How does a nanobody grip a surface where exposed hydrophobic side chains lie among charged ones? It must cover the greasy patch without leaving nearby charges stripped of water and unpaired. That is the problem posed by the β-strands of this target, a vertebrate exosome complex exonuclease RRP44 S1 domain-containing protein.

Target sequence: MAQYAQRSSVAFHMQLFFKSKGVVSEEGFVLFVRKNAVVVLIPKYGLEGTVFFDSKDLKLNVTFDEEGPTLCVEGIGLNMFDRVCVRVSLDSSNLQHQRIRMHLVRPEV

Starting nanobody: QVQLQESGGGLVQAGGSLRLSCAASGFTFSSYVMGWYRQAPGKEREFVAAINWRLRTLYADSVKGRFTISRDNAKNTVYLQMNSLKPEDTAVYYCAAYYTRNDQLIPYWGQGTQVTVSS

Structure prediction before any mutation:
């Protein structure tokens, strides 16, 4: 998937940083609004990542308006270039394909 | 095929100005988020500025108030006006275009243009 290509541009130093720090919260901005997801830039690190809202366990109420584009999650609208806060962590479940994970902290959904 | 060509770099004295241009082709320019990144020798790429098709803009804190990103959709060109340049702005500046296809993020990068700010 292209997710690997984008994360392959993330420097090894950033992976080591998050491995040592565990879970951190960072300010970011929405770059794109997609169906069931937003792409977030964290300027502090020059890091892009995707926050997904299609968890089968949570069954969030998600609607996508192509005209914005706007993603509405539990009644909260997310638009391009909105300021957000995300929780960032390193998923080390596959040691050969370690991945940066992002979850939305603010706005709270 | 997406092509991005940066221009306008050069040598400039501290306090001076430069205007970078990025000519784009091979895609529907007006539908993309465009941006500028920079990379100094021995450092990681860092975000500088972005502009979306609604003309909202974002800037790194280090350049706010000094740099201005703009776009001309008729010319398929994005610009970075850089004022009050400092030696720490010395870097290769890259134009970037962000497009998603089938839930994939596809960042495209230009070849870069060198900006050197002498003290």
């Amino acid at each position: 998937m292209a997710q690997y290509a984008q994360r392959s541009s993330v420097a090894f130093h950033m992976q080591l940083f998050f491995k040592s720090k565990g879970v951190v919260s960072e300010e970011g901005f929405v770059l794109f609004v997609r169906k069931n997801a937003v792409v977030v830039l964290i300027p502090k690190y020059g890091l892009e990542g995707t926050v997904f809202f299609d968890s089968k366990d949570l069954k969030l109420n998600v609607t996508f308006d192509e005209e914005g584009p706007t993603l509405c999650v539990e009644g909260i609208g997310l638009n391009m270039f909105d300021r957000v806060c995300v929780r960032v962590s390193l998923d080390s479940s596959n040691l050969q394909h370690q991945r940066i994970r992002m979850h939305l902290v603010r706005p709270e959904v | 095929q997406v092509q991005l060509q940066e221009s306008g770099g050069g040598l400039v004295q501290a306090g001076g100005s430069l205007r970078l241009s990025c000519a784009a082709s091979g895609f529907t320019f007006s539908s993309y988020v465009m941006g500028w990144y920079r990379q100094a020798p021995g450092k990681e790429r860092e975000f500088v500025a972005a502009i979306n098709w609604r003309l909202r803009t974002l800037y790194a804190d280090s350049v706010k108030g000094r740099f201005t990103i703009s776009r001309d959709n008729a010319k398929n060109t994005v610009y970075l006006q850089m004022n009050s340049l400092k030696p720490e702005d010395t870097a290769v500046y890259y134009c970037a275009a962000y497009y998603t296809r089938n839930d994939q993020l596809i960042p495209y990068w230009g070849q870069g243009t060198q900006v050197t700010v002498s003290s």

Every structure and binding verdict here comes from computation rather than measurement. Numbering runs sequentially along each chain, with no antibody scheme. Each round mutates the binder and compares it with the parent sequence, the best design so far.

## Round 1

After p.Ala50Met/p.Asn52Met, does the nanobody bind more or less avidly?

Prediction: Less avidly, it seems. In the parent's CDR2, Asn52 rests against target Phe81 and Ala50 grazes it. The variant cannot be placed reliably. Two methionines may crowd the ring, but neither can be blamed individually.

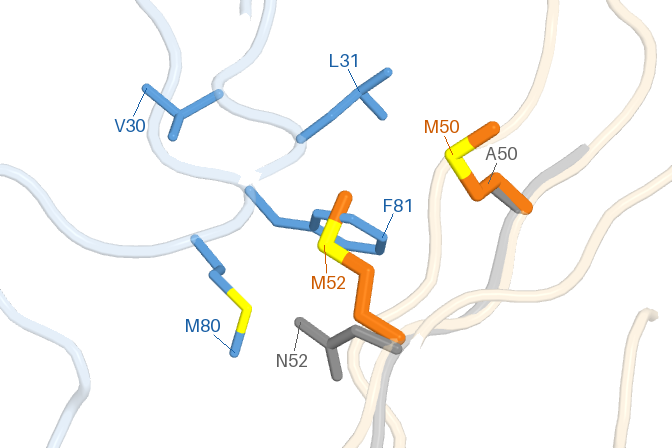
Mutations p.Ala50Met/p.Asn52Met are overlaid on the parent's pose near target Met80 and Phe81, with old side chains gray, new ones orange and target residues blue. Only one of the repeated predictions is pictured each time, with dashes for its possible hydrogen bonds; the description keeps to bonds found in a majority of the models.

## Round 2

Is p.Tyr98His deleterious to binding?

Prediction: No, it is neutral, and the parent stays. In CDR3, Tyr98 contacts target Phe32 and Glu48; histidine, in a shifted pose, contacts target Leu31 and Phe32. Either ring apparently covers this spot adequately.

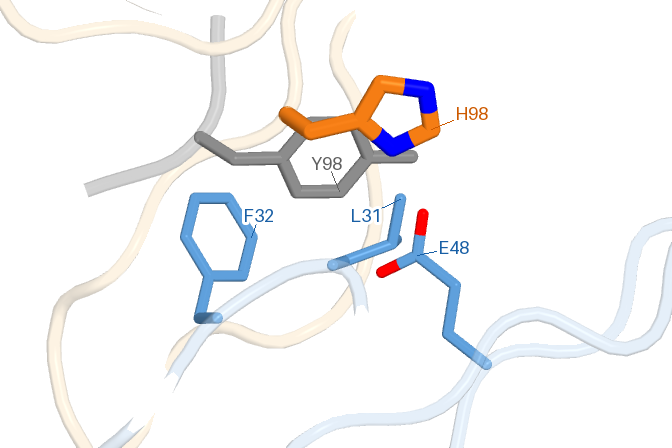
Mutation p.Tyr98His beside target Leu31, Phe32 and Glu48.

## Round 3

Would you say p.Trp53Leu improves on the parent sequence?

Prediction: No, it is roughly equal, so Trp53 remains. Both side chains reach from CDR2 to target Met80, suggesting that a smaller hydrophobic group suffices there.

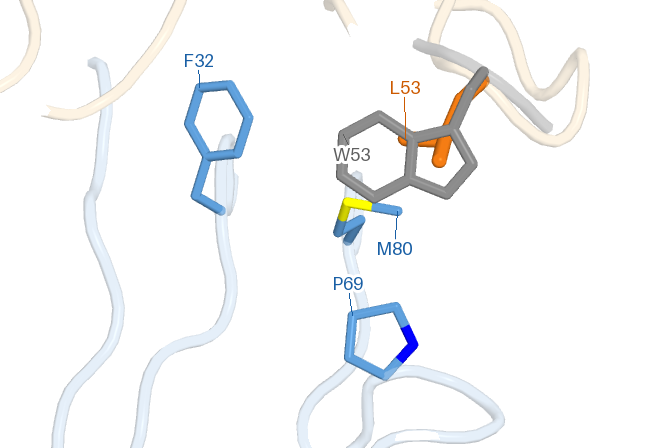
Mutation p.Trp53Leu with target Phe32, Pro69 and Met80.

## Round 4

Is this binder improved by p.Asn52Val/p.Gln104Leu?

Prediction: It appears not; binding worsens greatly. The parent's Asn52 meets target Phe81, while Gln104 in CDR3 only brushes target Arg34. With both amides replaced by hydrocarbons, no dependable pose emerges, leaving the cause unresolved.

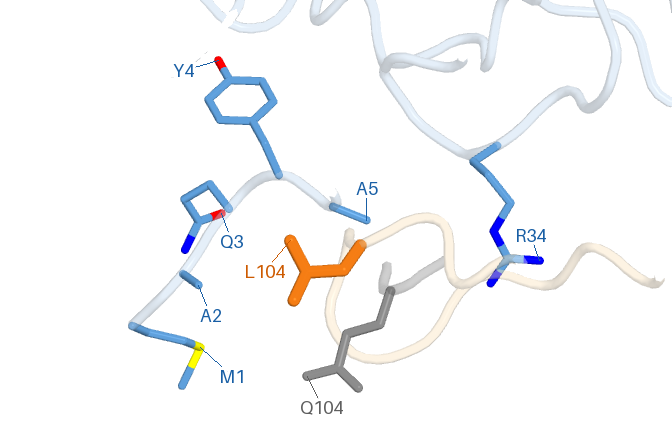
Mutation p.Gln104Leu near the target's N-terminal residues and Arg34.

## Round 5

After p.Val33Lys/p.Leu105Gln, is the target bound more or less avidly?

Prediction: Far less avidly, it seems. Val33 in CDR1 lies against target Phe32 and Phe81, and Leu105 in CDR3 also meets that Phe32. The variant's placement is uncertain, but charged and polar replacements plausibly suit these aromatic rings poorly. Their separate effects are unknown.

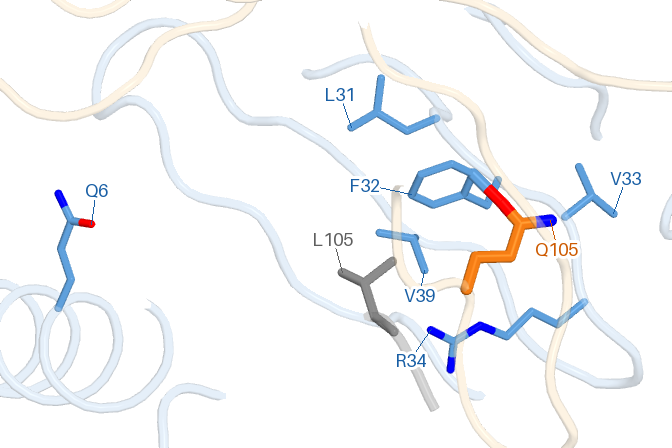
Mutation p.Leu105Gln near target Leu31, Phe32, Arg34 and Val39.

## Round 6

Is p.Leu58Gly deleterious to binding of the target?

Prediction: Yes, deleterious. Leu58 in CDR2 covers target Phe29 and Phe81, whereas the glycine variant finds no convincing pose. Removing the side chain probably uncovers those rings and may loosen the binder's backbone.

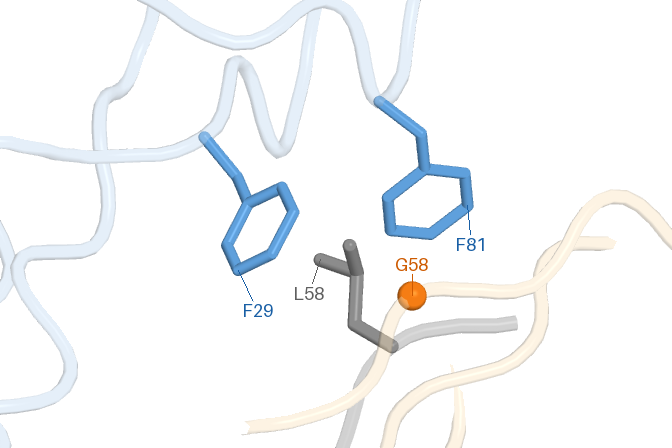
Mutation p.Leu58Gly opposite target Phe29 and Phe81.

## Round 7

Could you tell me whether p.Asn52Phe/p.Gln104Tyr is an improvement?

Prediction: No, a long step backward. Aromatic rings replace the amides that lean on target Phe81 and skim target Arg34, respectively. Crowding is possible, but with two mutations and no trustworthy pose, it remains a guess.

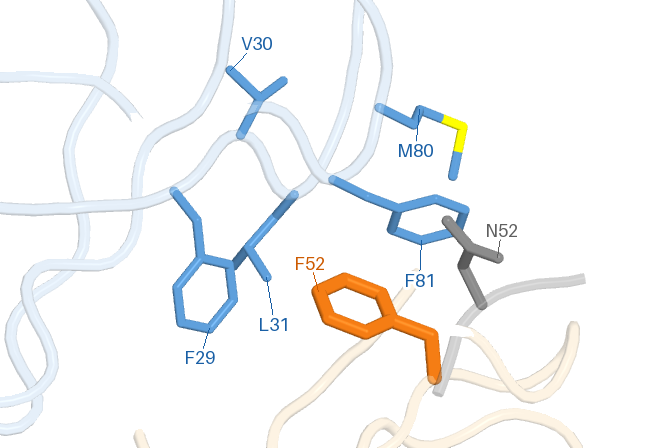
Mutation p.Asn52Phe with target Phe29, Leu31, Met80 and Phe81.

## Round 8

Is the nanobody improved by p.Thr100Asp?

Prediction: It appears so. In CDR3, aspartate keeps threonine's contact with target Phe32 and adds a salt bridge to target Arg34. The pose shifts, and framework Tyr37 loses its hydrogen bond to target Glu48. Pairing a charge beside the hydrophobic patch seemingly outweighs that loss. Asp100 enters the parent sequence.

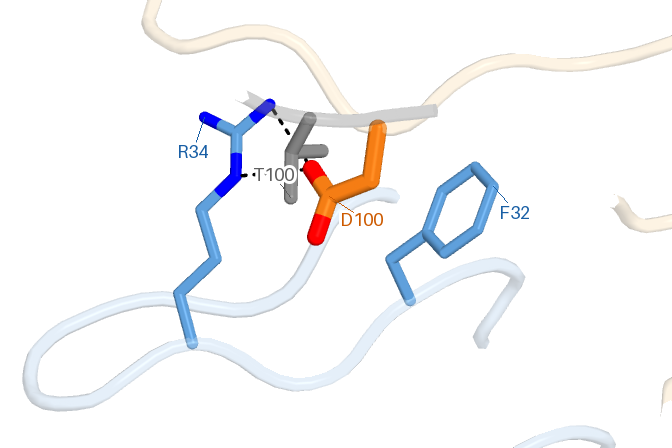
Mutation p.Thr100Asp beside target Phe32 and Arg34.

## Round 9

After p.Gln104Asp, does the nanobody bind more or less avidly?

Prediction: Apparently neither; binding looks unchanged. In the new parent, Gln104 hydrogen-bonds to target Arg7. Aspartate has no lasting partner, although binder Asp100 gains packing against target Arg34. These changes may cancel, and Gln104 stays.

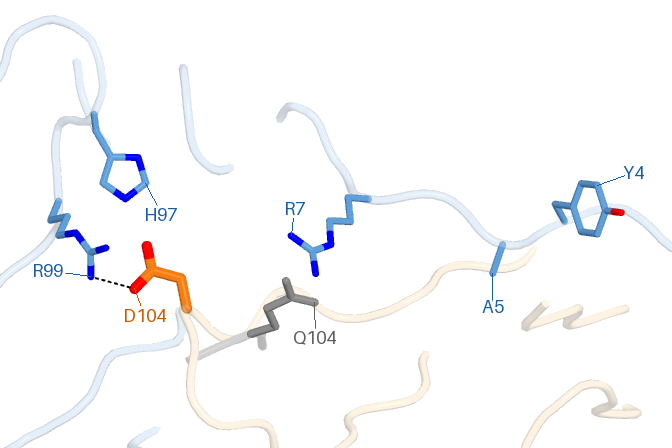
Mutation p.Gln104Asp near target Tyr4, Ala5 and Arg7.

## Round 10

Is p.Val33Met deleterious to binding?

Prediction: Yes, deleterious. Methionine touches target Leu31, Phe32 and Phe81, as valine now does, but the pose moves. Binder Tyr108 gains contact with target Tyr4, while Ala50 leaves target Phe81 and Arg56 loses its salt bridge to target Asp82. The longer side chain may push CDR2 out of position.

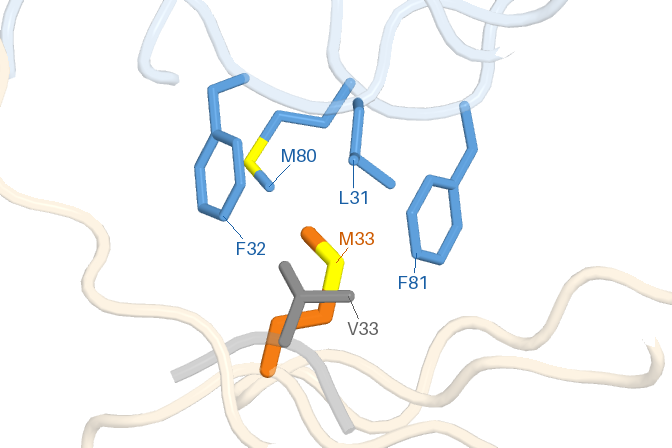
Mutation p.Val33Met among target Leu31, Phe32, Met80 and Phe81.

## Round 11

Would p.Val33Phe be an improvement on the parent sequence?

Prediction: No, a large step backward. Phenylalanine retains valine's target partners but alters the pose. Binder Tyr37 regains its hydrogen bond to target Glu48, while Tyr98 loses target Leu31 and Leu105 loses target Val39. The ring seems too bulky to fit without disturbing CDR3.

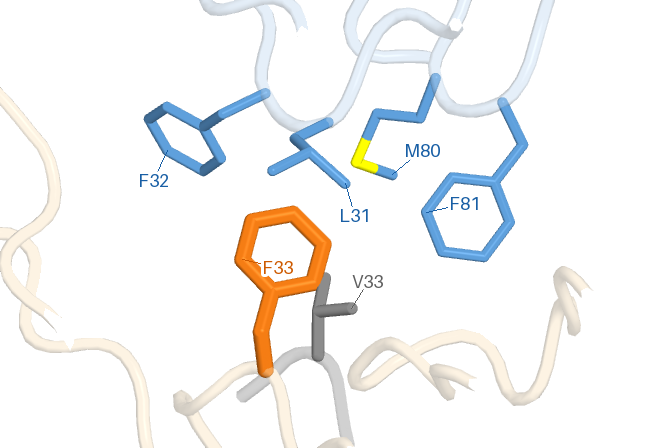
Mutation p.Val33Phe among target Leu31, Phe32, Met80 and Phe81.

## Round 12

Is this binder improved by p.Leu58Ile?

Prediction: It appears so, and Ile58 is carried forward. Both isomers sit against target Phe29 and Phe81, so the contacts alone do not explain the gain. Branching nearer the backbone may fit those rings better.

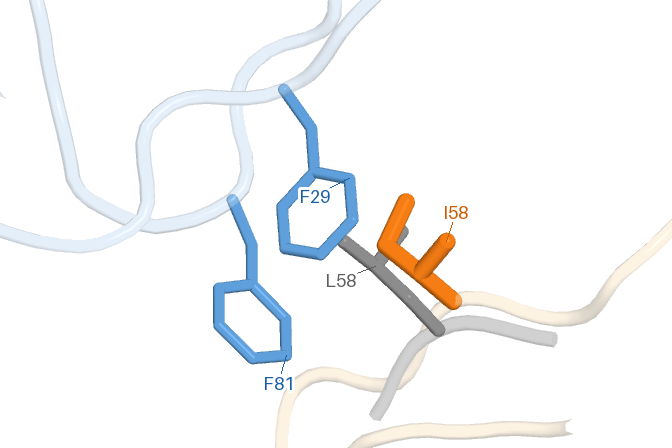
Mutation p.Leu58Ile opposite target Phe29 and Phe81.

## Round 13

After p.Tyr32Trp/p.Pro107Ser, is the target bound more or less avidly?

Prediction: More avidly, it seems. Neither ring at CDR1 position 32 touches the target consistently, and serine in CDR3 gives up proline's glancing contact with target Glu48. Elsewhere, binder Asp103 gains a backbone hydrogen bond and packing with target Arg34. The benefit may come indirectly through loop shape, and cannot be assigned to either mutation. Both join the parent sequence.

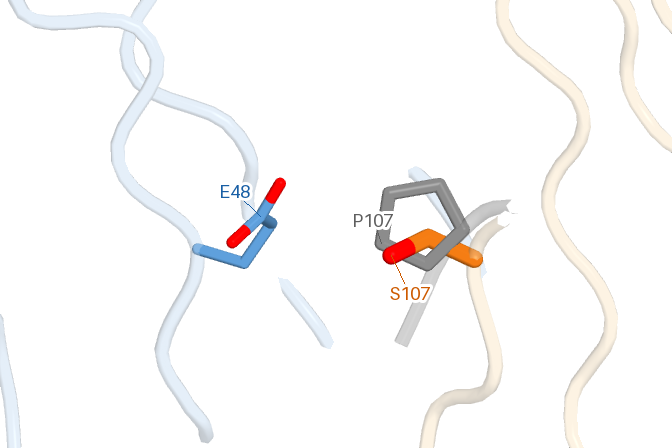
Mutation p.Pro107Ser with target Glu48.

## Round 14

Is p.Leu105His deleterious to binding of the target?

Prediction: No, it is neutral. Leu105 now contacts target Leu31, Phe32 and Glu48; histidine keeps the latter two and trades Leu31 for target Val39. Binder Asp103 loses its packing against target Arg34. This partly polar spot seems to accept either side chain, and leucine stays.

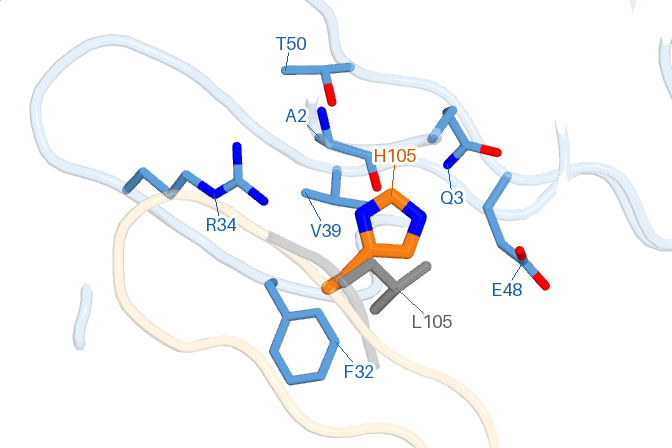
Mutation p.Leu105His near target Phe32, Arg34, Val39 and Glu48.

## Round 15

Would you kindly tell me whether p.Ala50Trp improves on the parent?

Prediction: No, a step backward. Alanine touches target Phe81, and tryptophan additionally reaches target Leu31 and Leu41. Binder Asp61 gains a salt bridge to target Arg83, but Arg56 loses its hydrogen bond to the backbone of target Phe81. The extra bulk may cost more in CDR2 geometry than it returns in packing.

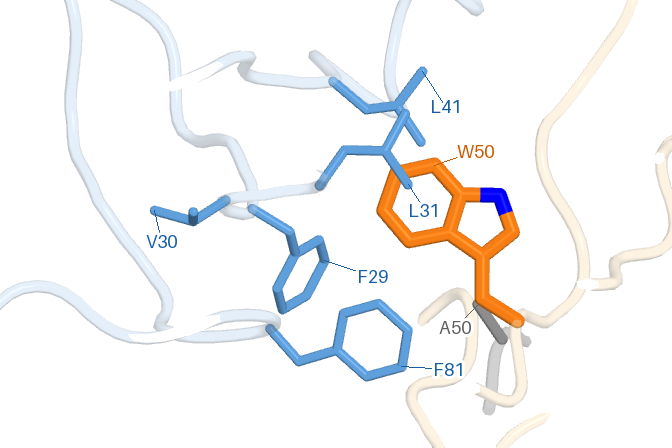
Mutation p.Ala50Trp with target Phe29, Leu31, Leu41 and Phe81.

## Round 16

Is the nanobody improved by p.Asn52Val alone?

Prediction: It appears not; binding worsens. Valine keeps asparagine's contact with target Phe81 and adds target Met80. Binder Tyr37, Glu44 and Asp61 gain contacts with target Leu41, His13 and Arg83, respectively. However, Trp53 leaves target Phe32, and Arg56 loses its hydrogen bond to the target's Phe81 backbone. Asparagine's small amide may help organize CDR2, consistent with the setbacks in rounds 1, 4 and 7.

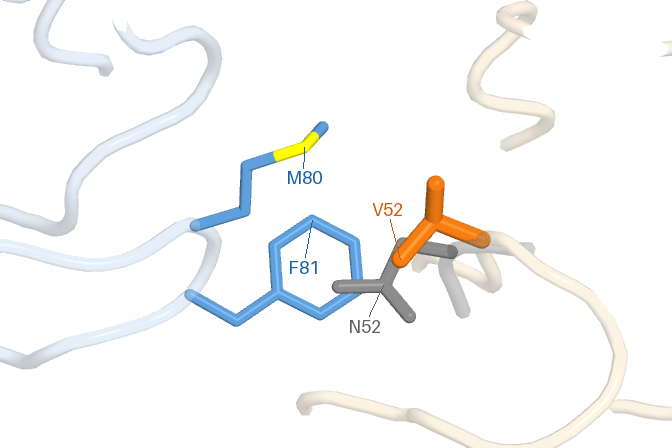
Mutation p.Asn52Val beside target Met80 and Phe81.

## What does this target want from a binder?

The best design carries p.Tyr32Trp/p.Leu58Ile/p.Thr100Asp/p.Pro107Ser. It has a confidently modelled interface and is predicted to bind far better than the starting nanobody.

Its sequence: QVQLQESGGGLVQAGGSLRLSCAASGFTFSSWVMGWYRQAPGKEREFVAAINWRLRTIYADSVKGRFTISRDNAKNTVYLQMNSLKPEDTAVYYCAAYYDRNDQLISYWGQGTQVTVSS

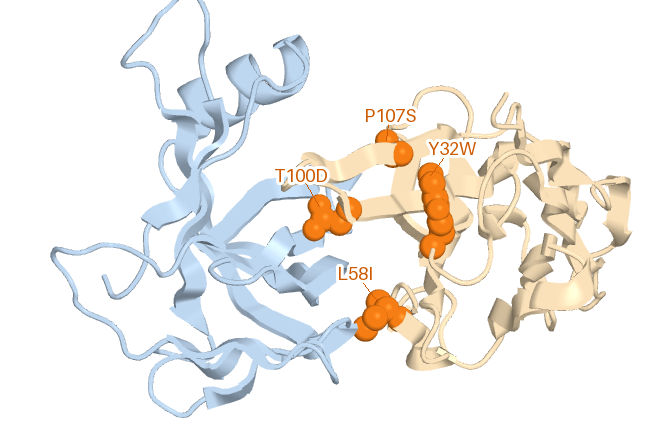
The whole final complex, with the target pale blue, the binder pale orange and side chains differing from the start as orange spheres.

The predictions favor closely fitted cover for the target's phenylalanines. On the binder, that means compact Val33 against target Phe32 and Phe81, small Ala50 and Asn52 against target Phe81, and branched, hydrophobic Ile58 across target Phe29 and Phe81.

Around this patch, they favor polar partners. Acidic Asp100 pairs with target Arg34, which the backbone of binder Asp103 also engages. Binder Arg54 and Arg56, never mutated here, hydrogen-bond to the target's backbone, and Arg56 pairs with target Asp82. There is some latitude elsewhere in the binder: leucine at 53, histidine at 98 or 105, and aspartate at 104 each look neutral.

The predictions disfavor extra bulk at binder positions 33 and 50, hydrophobic replacements for Asn52, and glycine at 58. Added contacts appear to be a poor bargain when they disturb the hold of binder Arg56 on the target.